# Shaping a nanobody against a DUF2835 family protein

The starting design was a nanobody (VHH) directed at a DUF2835 family protein from Pseudomonadota, and it could not be placed on that target with any confidence. All structures and binding outcomes described here came from a structure prediction model, and none was measured experimentally.

The target sequence, possibly one domain of the protein: MQRHRFSIDISADTFLRYYRGVASAVIVRGEDGRTIQLPAKHFRPFVTAAGVSGRFELLLDANGKLIELRRL

The starting nanobody: EVQLVESGGGLVQPGGSLTLSCAASGFTIIEAGYAWYRQAPGKKRELVAGVAINDGTHYMDSVKGRFTISRDNAKNSVYLQMNSLRAEDTAVYYCAAGDLGGSFYLYWGQGTLVTVSS

Predicted structure:
């Protein structure tokens, strides 16, 4: 069980490039300094017309599979 | 094709309230997030409030507790309830929608003027 927290501020245009692009993953920097790559689709519920912004918590299982992404 | 039409702006006294509305027309937006922006003369346009696809909301600090964004998916409409208005809230308010359902497109309204004056 891994728990990561990070903040992002991604404009709508930038998010669309990830969402529709060949490399459909968002790269974020955790509060612990680690880089985390997540498929953009996991952020879809949090999209506004301004894009995606906020502080998030990511839970992964021992094998690194996504359990949950939630906005703090 | 999709048009956003803001309404509800006007002249109001400090401490007063207004409700802004933004109706999407033309076609049904399949899945969208919304936001309200504002721009006062001589200032940069700023994000006021957003409502996400999952109905999560967020607000700029200066309006938190005074403004409420909401939406009615059945009407393809979004609202901004503005309470305890202050002179610094005077601006043209714009509705924006980001539709992720088809060919994504960011849509903007034409703006509605809110004037808060003593």
């Amino acid at each position: 069980m891994q728990r990561h927290r990070f903040s992002i501020d991604i404009s709508a245009d930038t998010f669309l490039r990830y969402y529709r692009g060949v490399a459909s993953a968002v790269i974020v920097r955790g509060e612990d300094g680690r880089t985390i790559q997540l498929p953009a689709k996991h952020f879809r519920p949090f999209v506004t017309a301004a894009g995606v912004s906020g502080r998030f918590e990511l839970l992964l299982d021992a094998n690194g599979k996504l359990i949950e992404l939630r906005r703090l | 094709e999709v048009q956003l039409v803001e309404s509800g702006g006007g002249l109001v006294q400090p401490g007063g309230s207004l409700t802004l509305s933004c109706a999407a027309s033309g076609f049904t937006i399949i899945e969208a997030g919304y936001a309200w922006y504002r721009q006062a003369p001589g200032k940069k346009r700023e994000l006021v409030a957003g409502v996400a696809i999952n109905d999560g909301t967020h607000y700029m600090d200066s309006v938190k507790g005074r403004f409420t964004i909401s939406r009615d998916n059945a009407k393809n409409s979004v609202y901004l309830q503005m309470n305890s208005l202050r002179a610094e809230d005077t601006a043209v308010y714009y509705c924006a929608a980001g539709d992720l359902g088809g060919s994504f497109y960011l849509y903007w309204g034409q703006g509605t003027l809110v004037t808060v004056s003593s």

Residues are numbered sequentially along each chain, not by an antibody scheme. Each step made one or more replacements in the parent sequence, the best binder design up to that point.

## The three binding loops

Step 1 made F104M in CDR3, and predicted affinity was lower. A flexible thioether took the place of an aromatic ring, but neither design had a reliable pose, so no contact could be blamed. The starting design remained the parent sequence.

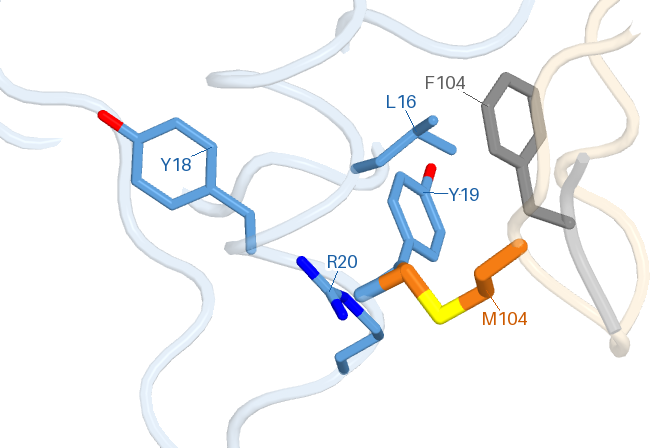
F104M with target L16, Y18, Y19 and R20, showing the old side chain in gray, the new one in orange and target residues in blue. Each close-up shows one of several predicted models, with close polar atoms joined by dashes; the discussion ignores those that don't recur across predictions.

In step 2, S103W was predicted to be damaging. It put the largest side chain at a small, polar CDR3 position, and the placement of the nanobody stayed uncertain. Serine was kept.

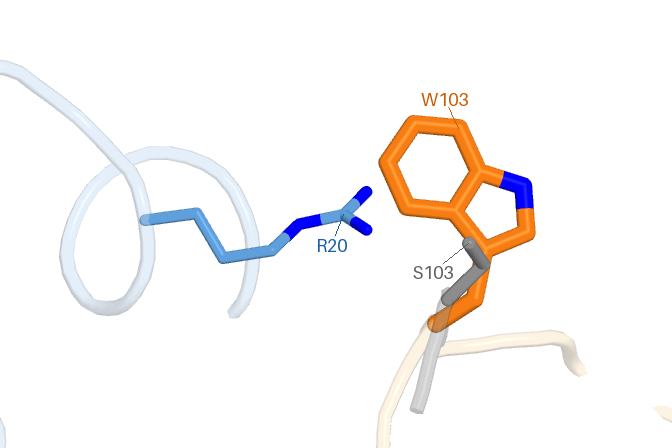
S103W with target R20.

Step 3 introduced A52W in CDR2 and was inferior by the score. An indole needs far more room than a methyl group, although no clash could be established without a dependable complex. Alanine stayed.

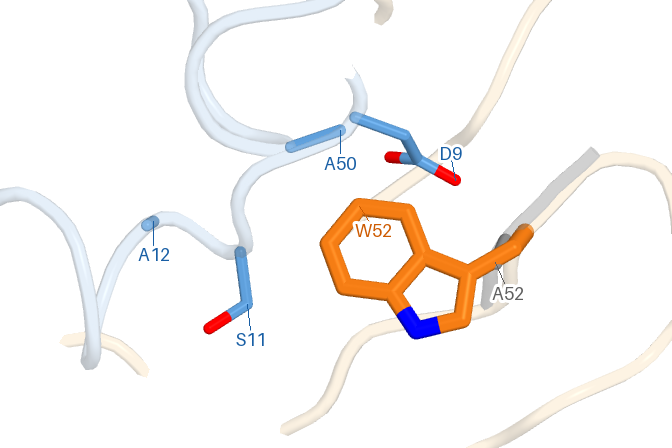
A52W with target D9, S11, A12 and A50, the old binder laid onto the new pose.

Step 4 combined G101Y, S103G and F104I, and predicted binding was weaker. The set shifted both a flexible glycine and an aromatic ring within CDR3. It was dropped, with the pose unresolved and the three effects inseparable.

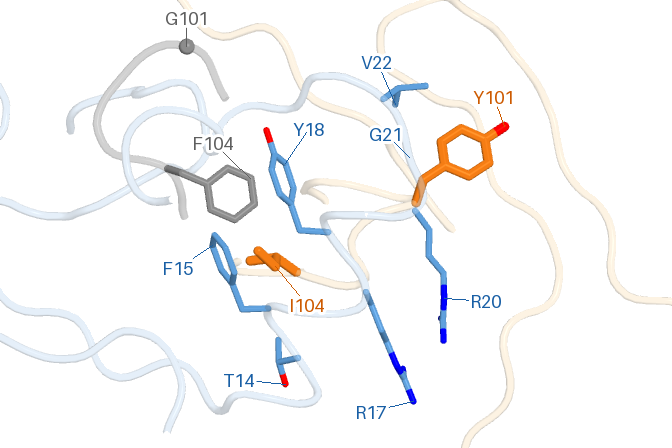
F104I and G101Y with target residues including F15, Y18 and R20, the old binder laid onto the new pose.

With G33L in CDR1, the design of step 5 was expected to be a weaker binder. Leucine adds bulk and restricts the backbone, but the uncertain structure could not show whether either mattered. Glycine was retained.

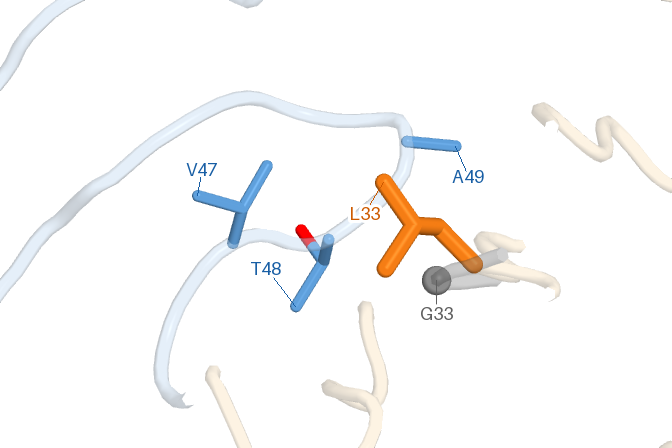
G33L with target V47, T48 and A49.

Step 6, V51A, lowered predicted affinity. Trimming this CDR2 side chain may have cost packing within the nanobody itself, though there was no trustworthy interface to examine. The parent sequence stood.

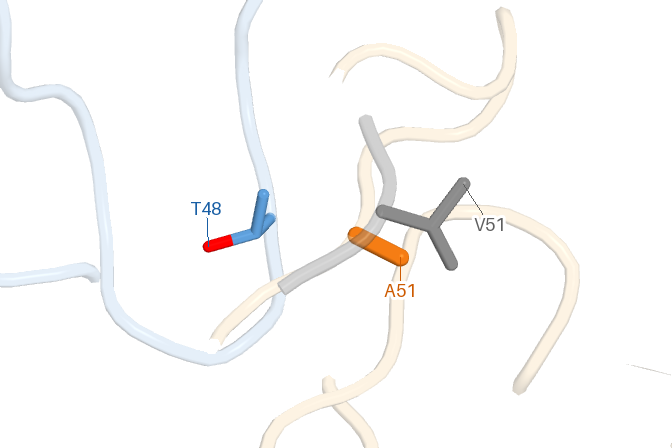
V51A with target T48.

Step 7 tried F104L, which was inferior by the score and again gave no settled pose. Neither leucine nor methionine had matched phenylalanine, suggesting that hydrophobicity alone was insufficient here in the starting background.

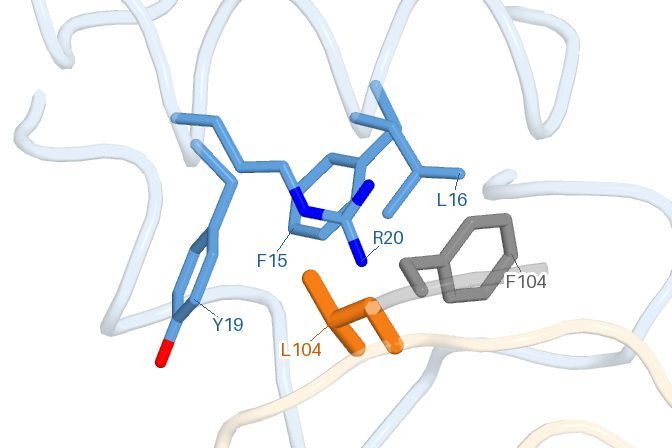
F104L with target F15, L16, Y19 and R20.

In step 8, G33S, I53L and L106N together were predicted to be damaging. They added polar groups to CDR1 and CDR3 and moved a side-chain branch in CDR2. No contacts could be assigned, and none of the three was kept.

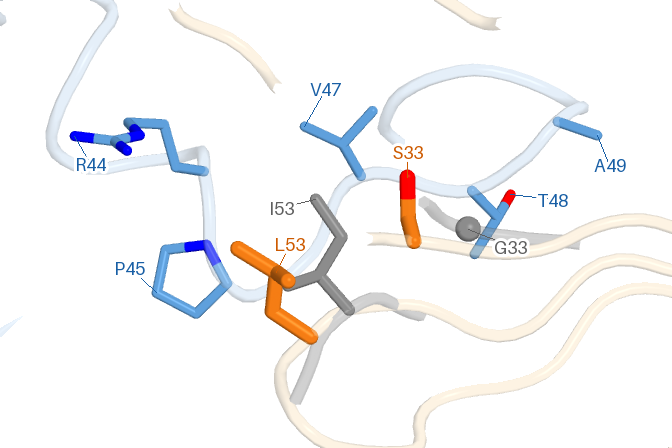
I53L and G33S with target R44, P45, V47, T48 and A49.

Step 9 made N54S in CDR2, giving weaker predicted binding. The pose was too doubtful to explain why a short hydroxyl side chain served less well than an amide. The parent sequence was still the starting design.

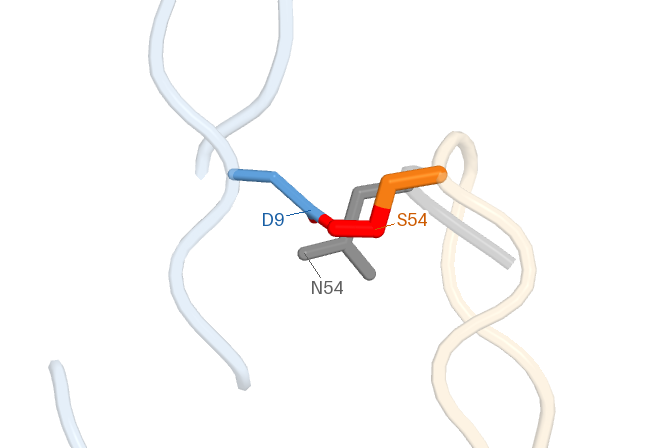
N54S with target D9, the old binder laid onto the new pose.

## Side chains of CDR3 and CDR2

Step 10 introduced G98L in CDR3, and predicted affinity was far higher. The nanobody now took up a confident pose, with L98 packed against target A12 and L16, both helical, and the target loop residues V47 and A49. Glycine had offered these nonpolar groups no side chain. Leucine probably anchored the complex by filling the space between helix and loop and shielding both from water. This variant became the parent sequence.

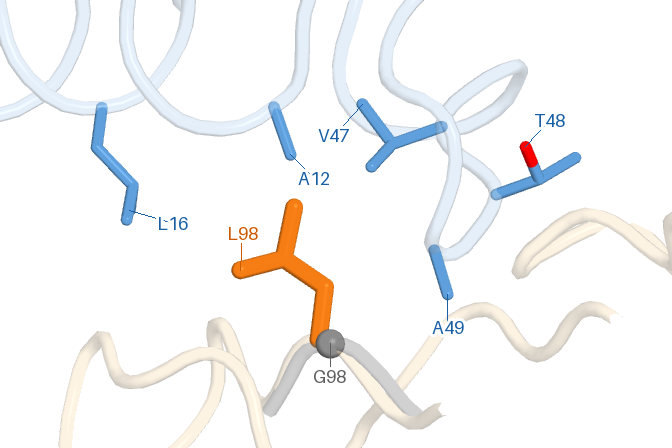
G98L with target A12, L16, V47, T48 and A49.

In step 11, L100Q was predicted to be severely damaging. L100 had lain against target F15, Y19, R44 and V47. Glutamine preserved the last two contacts and a backbone hydrogen bond to target R44, but lost both aromatic partners. Binder I53 also parted from target R44. A polar amide seemed a poor match for rings that had been covered by hydrocarbon, and leucine was kept.

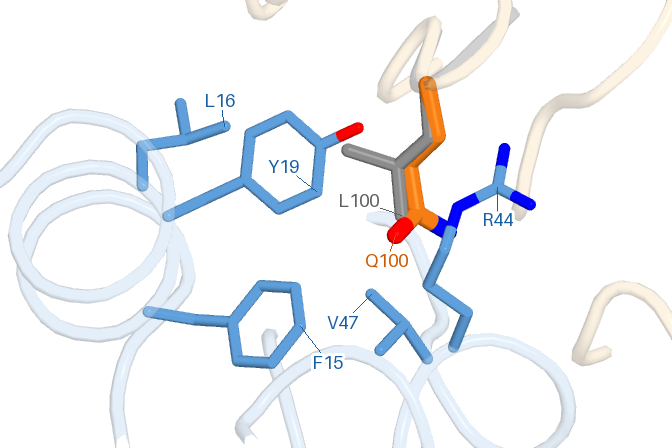
L100Q with target F15, L16, Y19, R44 and V47.

Step 12 made A52G, and the result was expected to be a much weaker binder. The alanine methyl had rested on target F46, whereas glycine only grazed target residues 45 to 48. In CDR3, L98 lost target V47, L100 lost target Y19, and F104 exchanged its backbone hydrogen bond to target R20 for a packing contact. Removing one methyl, and perhaps loosening the backbone, apparently disturbed the seating of the whole nanobody. Alanine was retained.

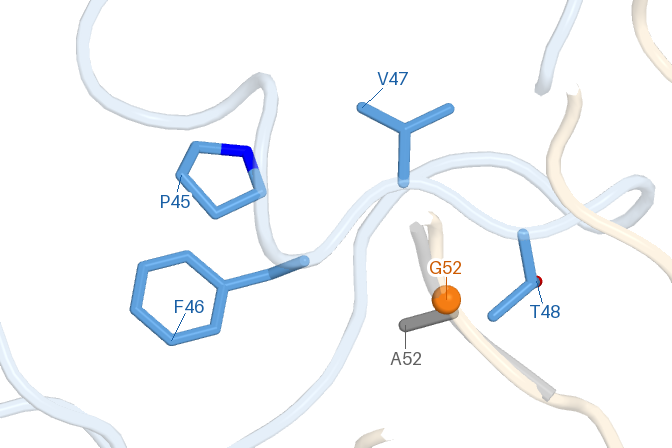
A52G with target P45, F46, V47 and T48.

Step 13, F104P, was superior by the score. Like phenylalanine, proline packed against target Y19 and made a backbone hydrogen bond to target R20, presumably through its carbonyl, since proline has no amide hydrogen. Binder L106 gained contact with target A12. Because proline restricts the backbone, it may have held CDR3 in a favorable shape, as methionine and leucine would not. Those residues had been tested before G98L, however, so the comparison was indirect. P104 was carried forward.

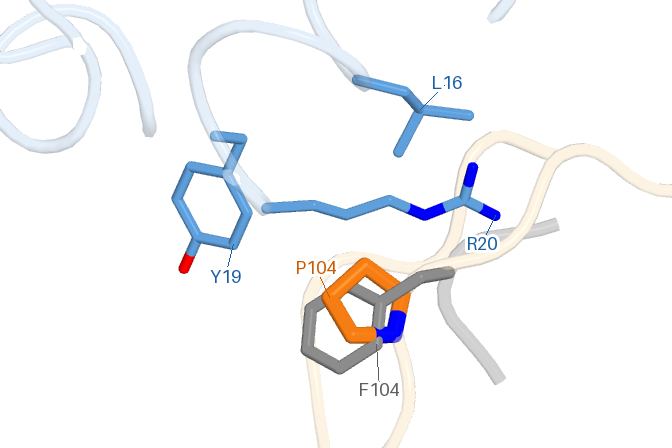
F104P with target L16, Y19 and R20.

## Around target residues 44 to 50

Step 14 combined E31D, Y34L and H58E, and predicted binding was stronger. The shorter D31 kept the salt bridge to target R44 and also packed against that residue. L34, like the tyrosine before it, only brushed target T48 and A49. E58 formed a hydrogen bond to target T48, which histidine had scarcely reached, and binder G33 gained a main-chain hydrogen bond with target A49. A closer polar fit was a plausible cause, but no single replacement could take the credit. All three entered the parent sequence.

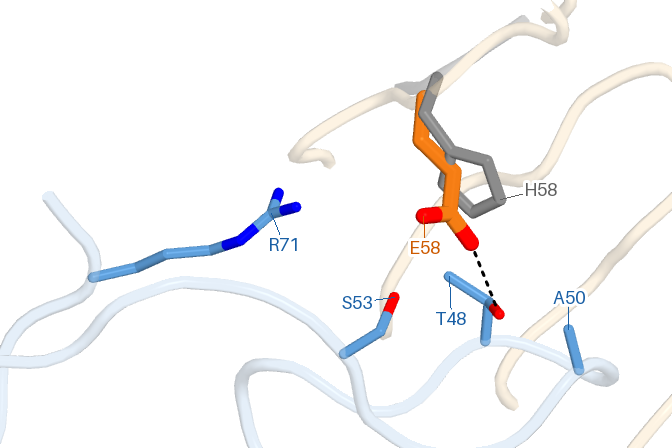
H58E with target T48, A50, S53 and R71.

In step 15, E58Q left predicted affinity about the same. The neutral amide lost the hydrogen bond to target T48 and made only marginal contact with target T48, A50, S53 and R71. Neither that bond nor the negative charge therefore seemed to contribute much, perhaps because water competes well for such groups. The parent sequence kept E58.

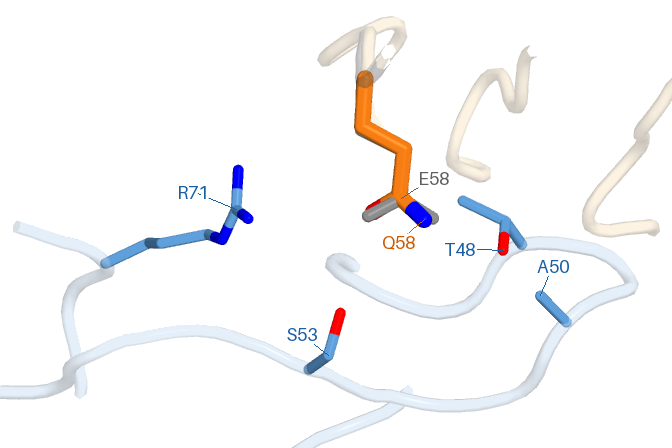
E58Q with target T48, A50, S53 and R71.

Step 16 made V51T, which was predicted to be tolerated, with no clear gain. Both residues had minimal contact with target V47 and T48, and the bond between binder G33 and target A49 disappeared at no evident cost. Threonine shares the branched shape of valine, which alanine in step 6 lacked, so shape may have mattered more than polarity, although the backgrounds differed. Valine stayed.

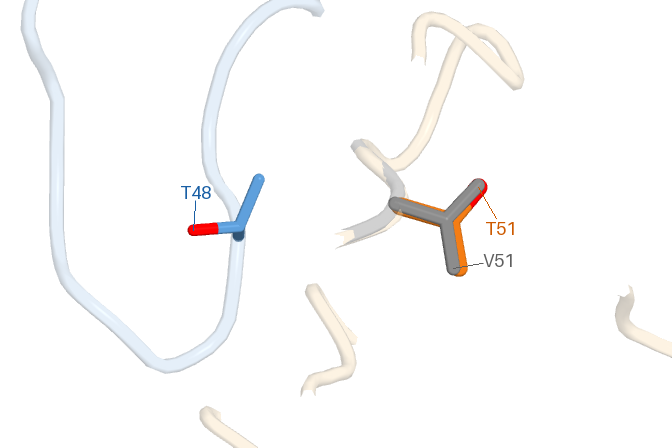
V51T with target T48.

Step 17 brought together A52I, I53Y and P104V, and predicted binding was far weaker. In the parent sequence, A52 had met target F46, while I53 had packed against target R44 and P45 and shared a main-chain hydrogen bond with target V47. P104 had engaged target Y19 and R20. The variant could no longer be positioned reliably. Two larger side chains may have crowded the close approach of CDR2, or losing proline may have relaxed CDR3, but the effects could not be separated. The set was discarded.

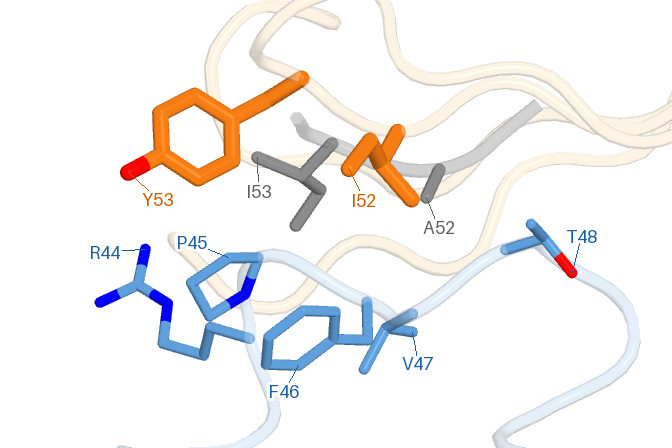
A52I and I53Y with target R44, P45, F46, V47 and T48.

Step 18, E58N, was roughly equal by the score. The shorter amide gave up the hydrogen bond and only skimmed target T48, and binder L98 lost its contact with target A49. As with glutamine, the bond from position 58 appeared dispensable. The parent sequence was unchanged.

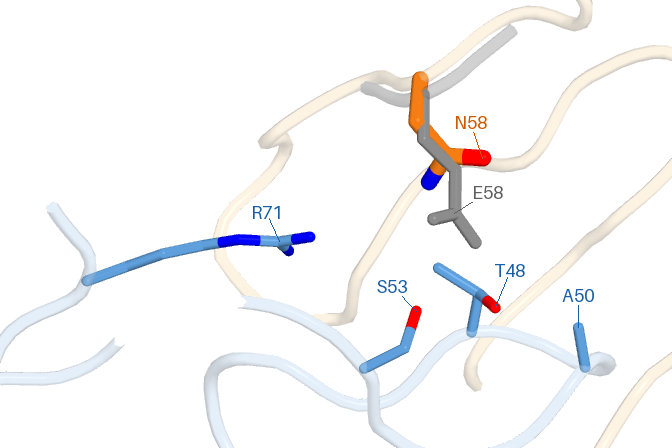
E58N with target T48, A50, S53 and R71.

## The whole interface

The best design was that of step 14, carrying E31D, Y34L, H58E, G98L and F104P. Its interface was modelled with confidence, and its predicted affinity was far higher than that of the starting design.

Its sequence: EVQLVESGGGLVQPGGSLTLSCAASGFTIIDAGLAWYRQAPGKKRELVAGVAINDGTEYMDSVKGRFTISRDNAKNSVYLQMNSLRAEDTAVYYCAALDLGGSPYLYWGQGTLVTVSS

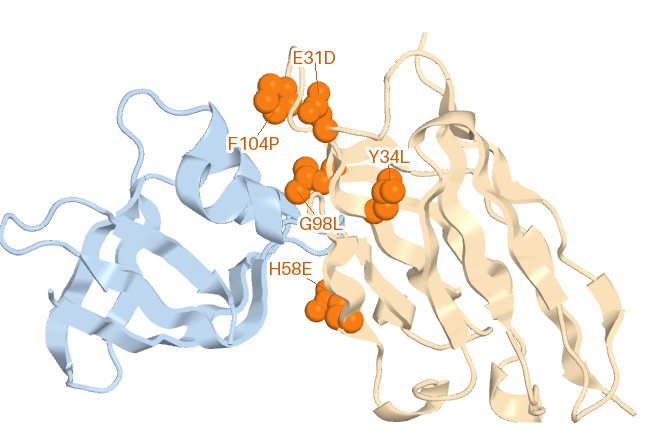
The final complex, with the target in pale blue, the binder in pale orange and side chains that differ from the start as orange spheres.

Against this target, the predictions favored nonpolar CDR3 side chains spanning helix and loop: leucine at 98 against target A12, L16, V47 and A49, and leucine at 100 against target F15, Y19, R44 and V47. They preferred proline at 104, beside target Y19 and R20. In CDR2 they favored a small alanine at 52 on target F46, with I53 and N54 bonding to the target backbone at V47 and P45, respectively.

Around this core, an acidic residue at binder position 31 paired with target R44, binder A35 met target A49, and framework Y37 and L47 covered target A50, though none of these was tested alone. Position 58 accepted glutamate, glutamine or asparagine, and position 51 valine or threonine. The predictions argued most strongly against glycine at 98 or 52 and glutamine at 100, and more tentatively against added bulk at 52 and 53.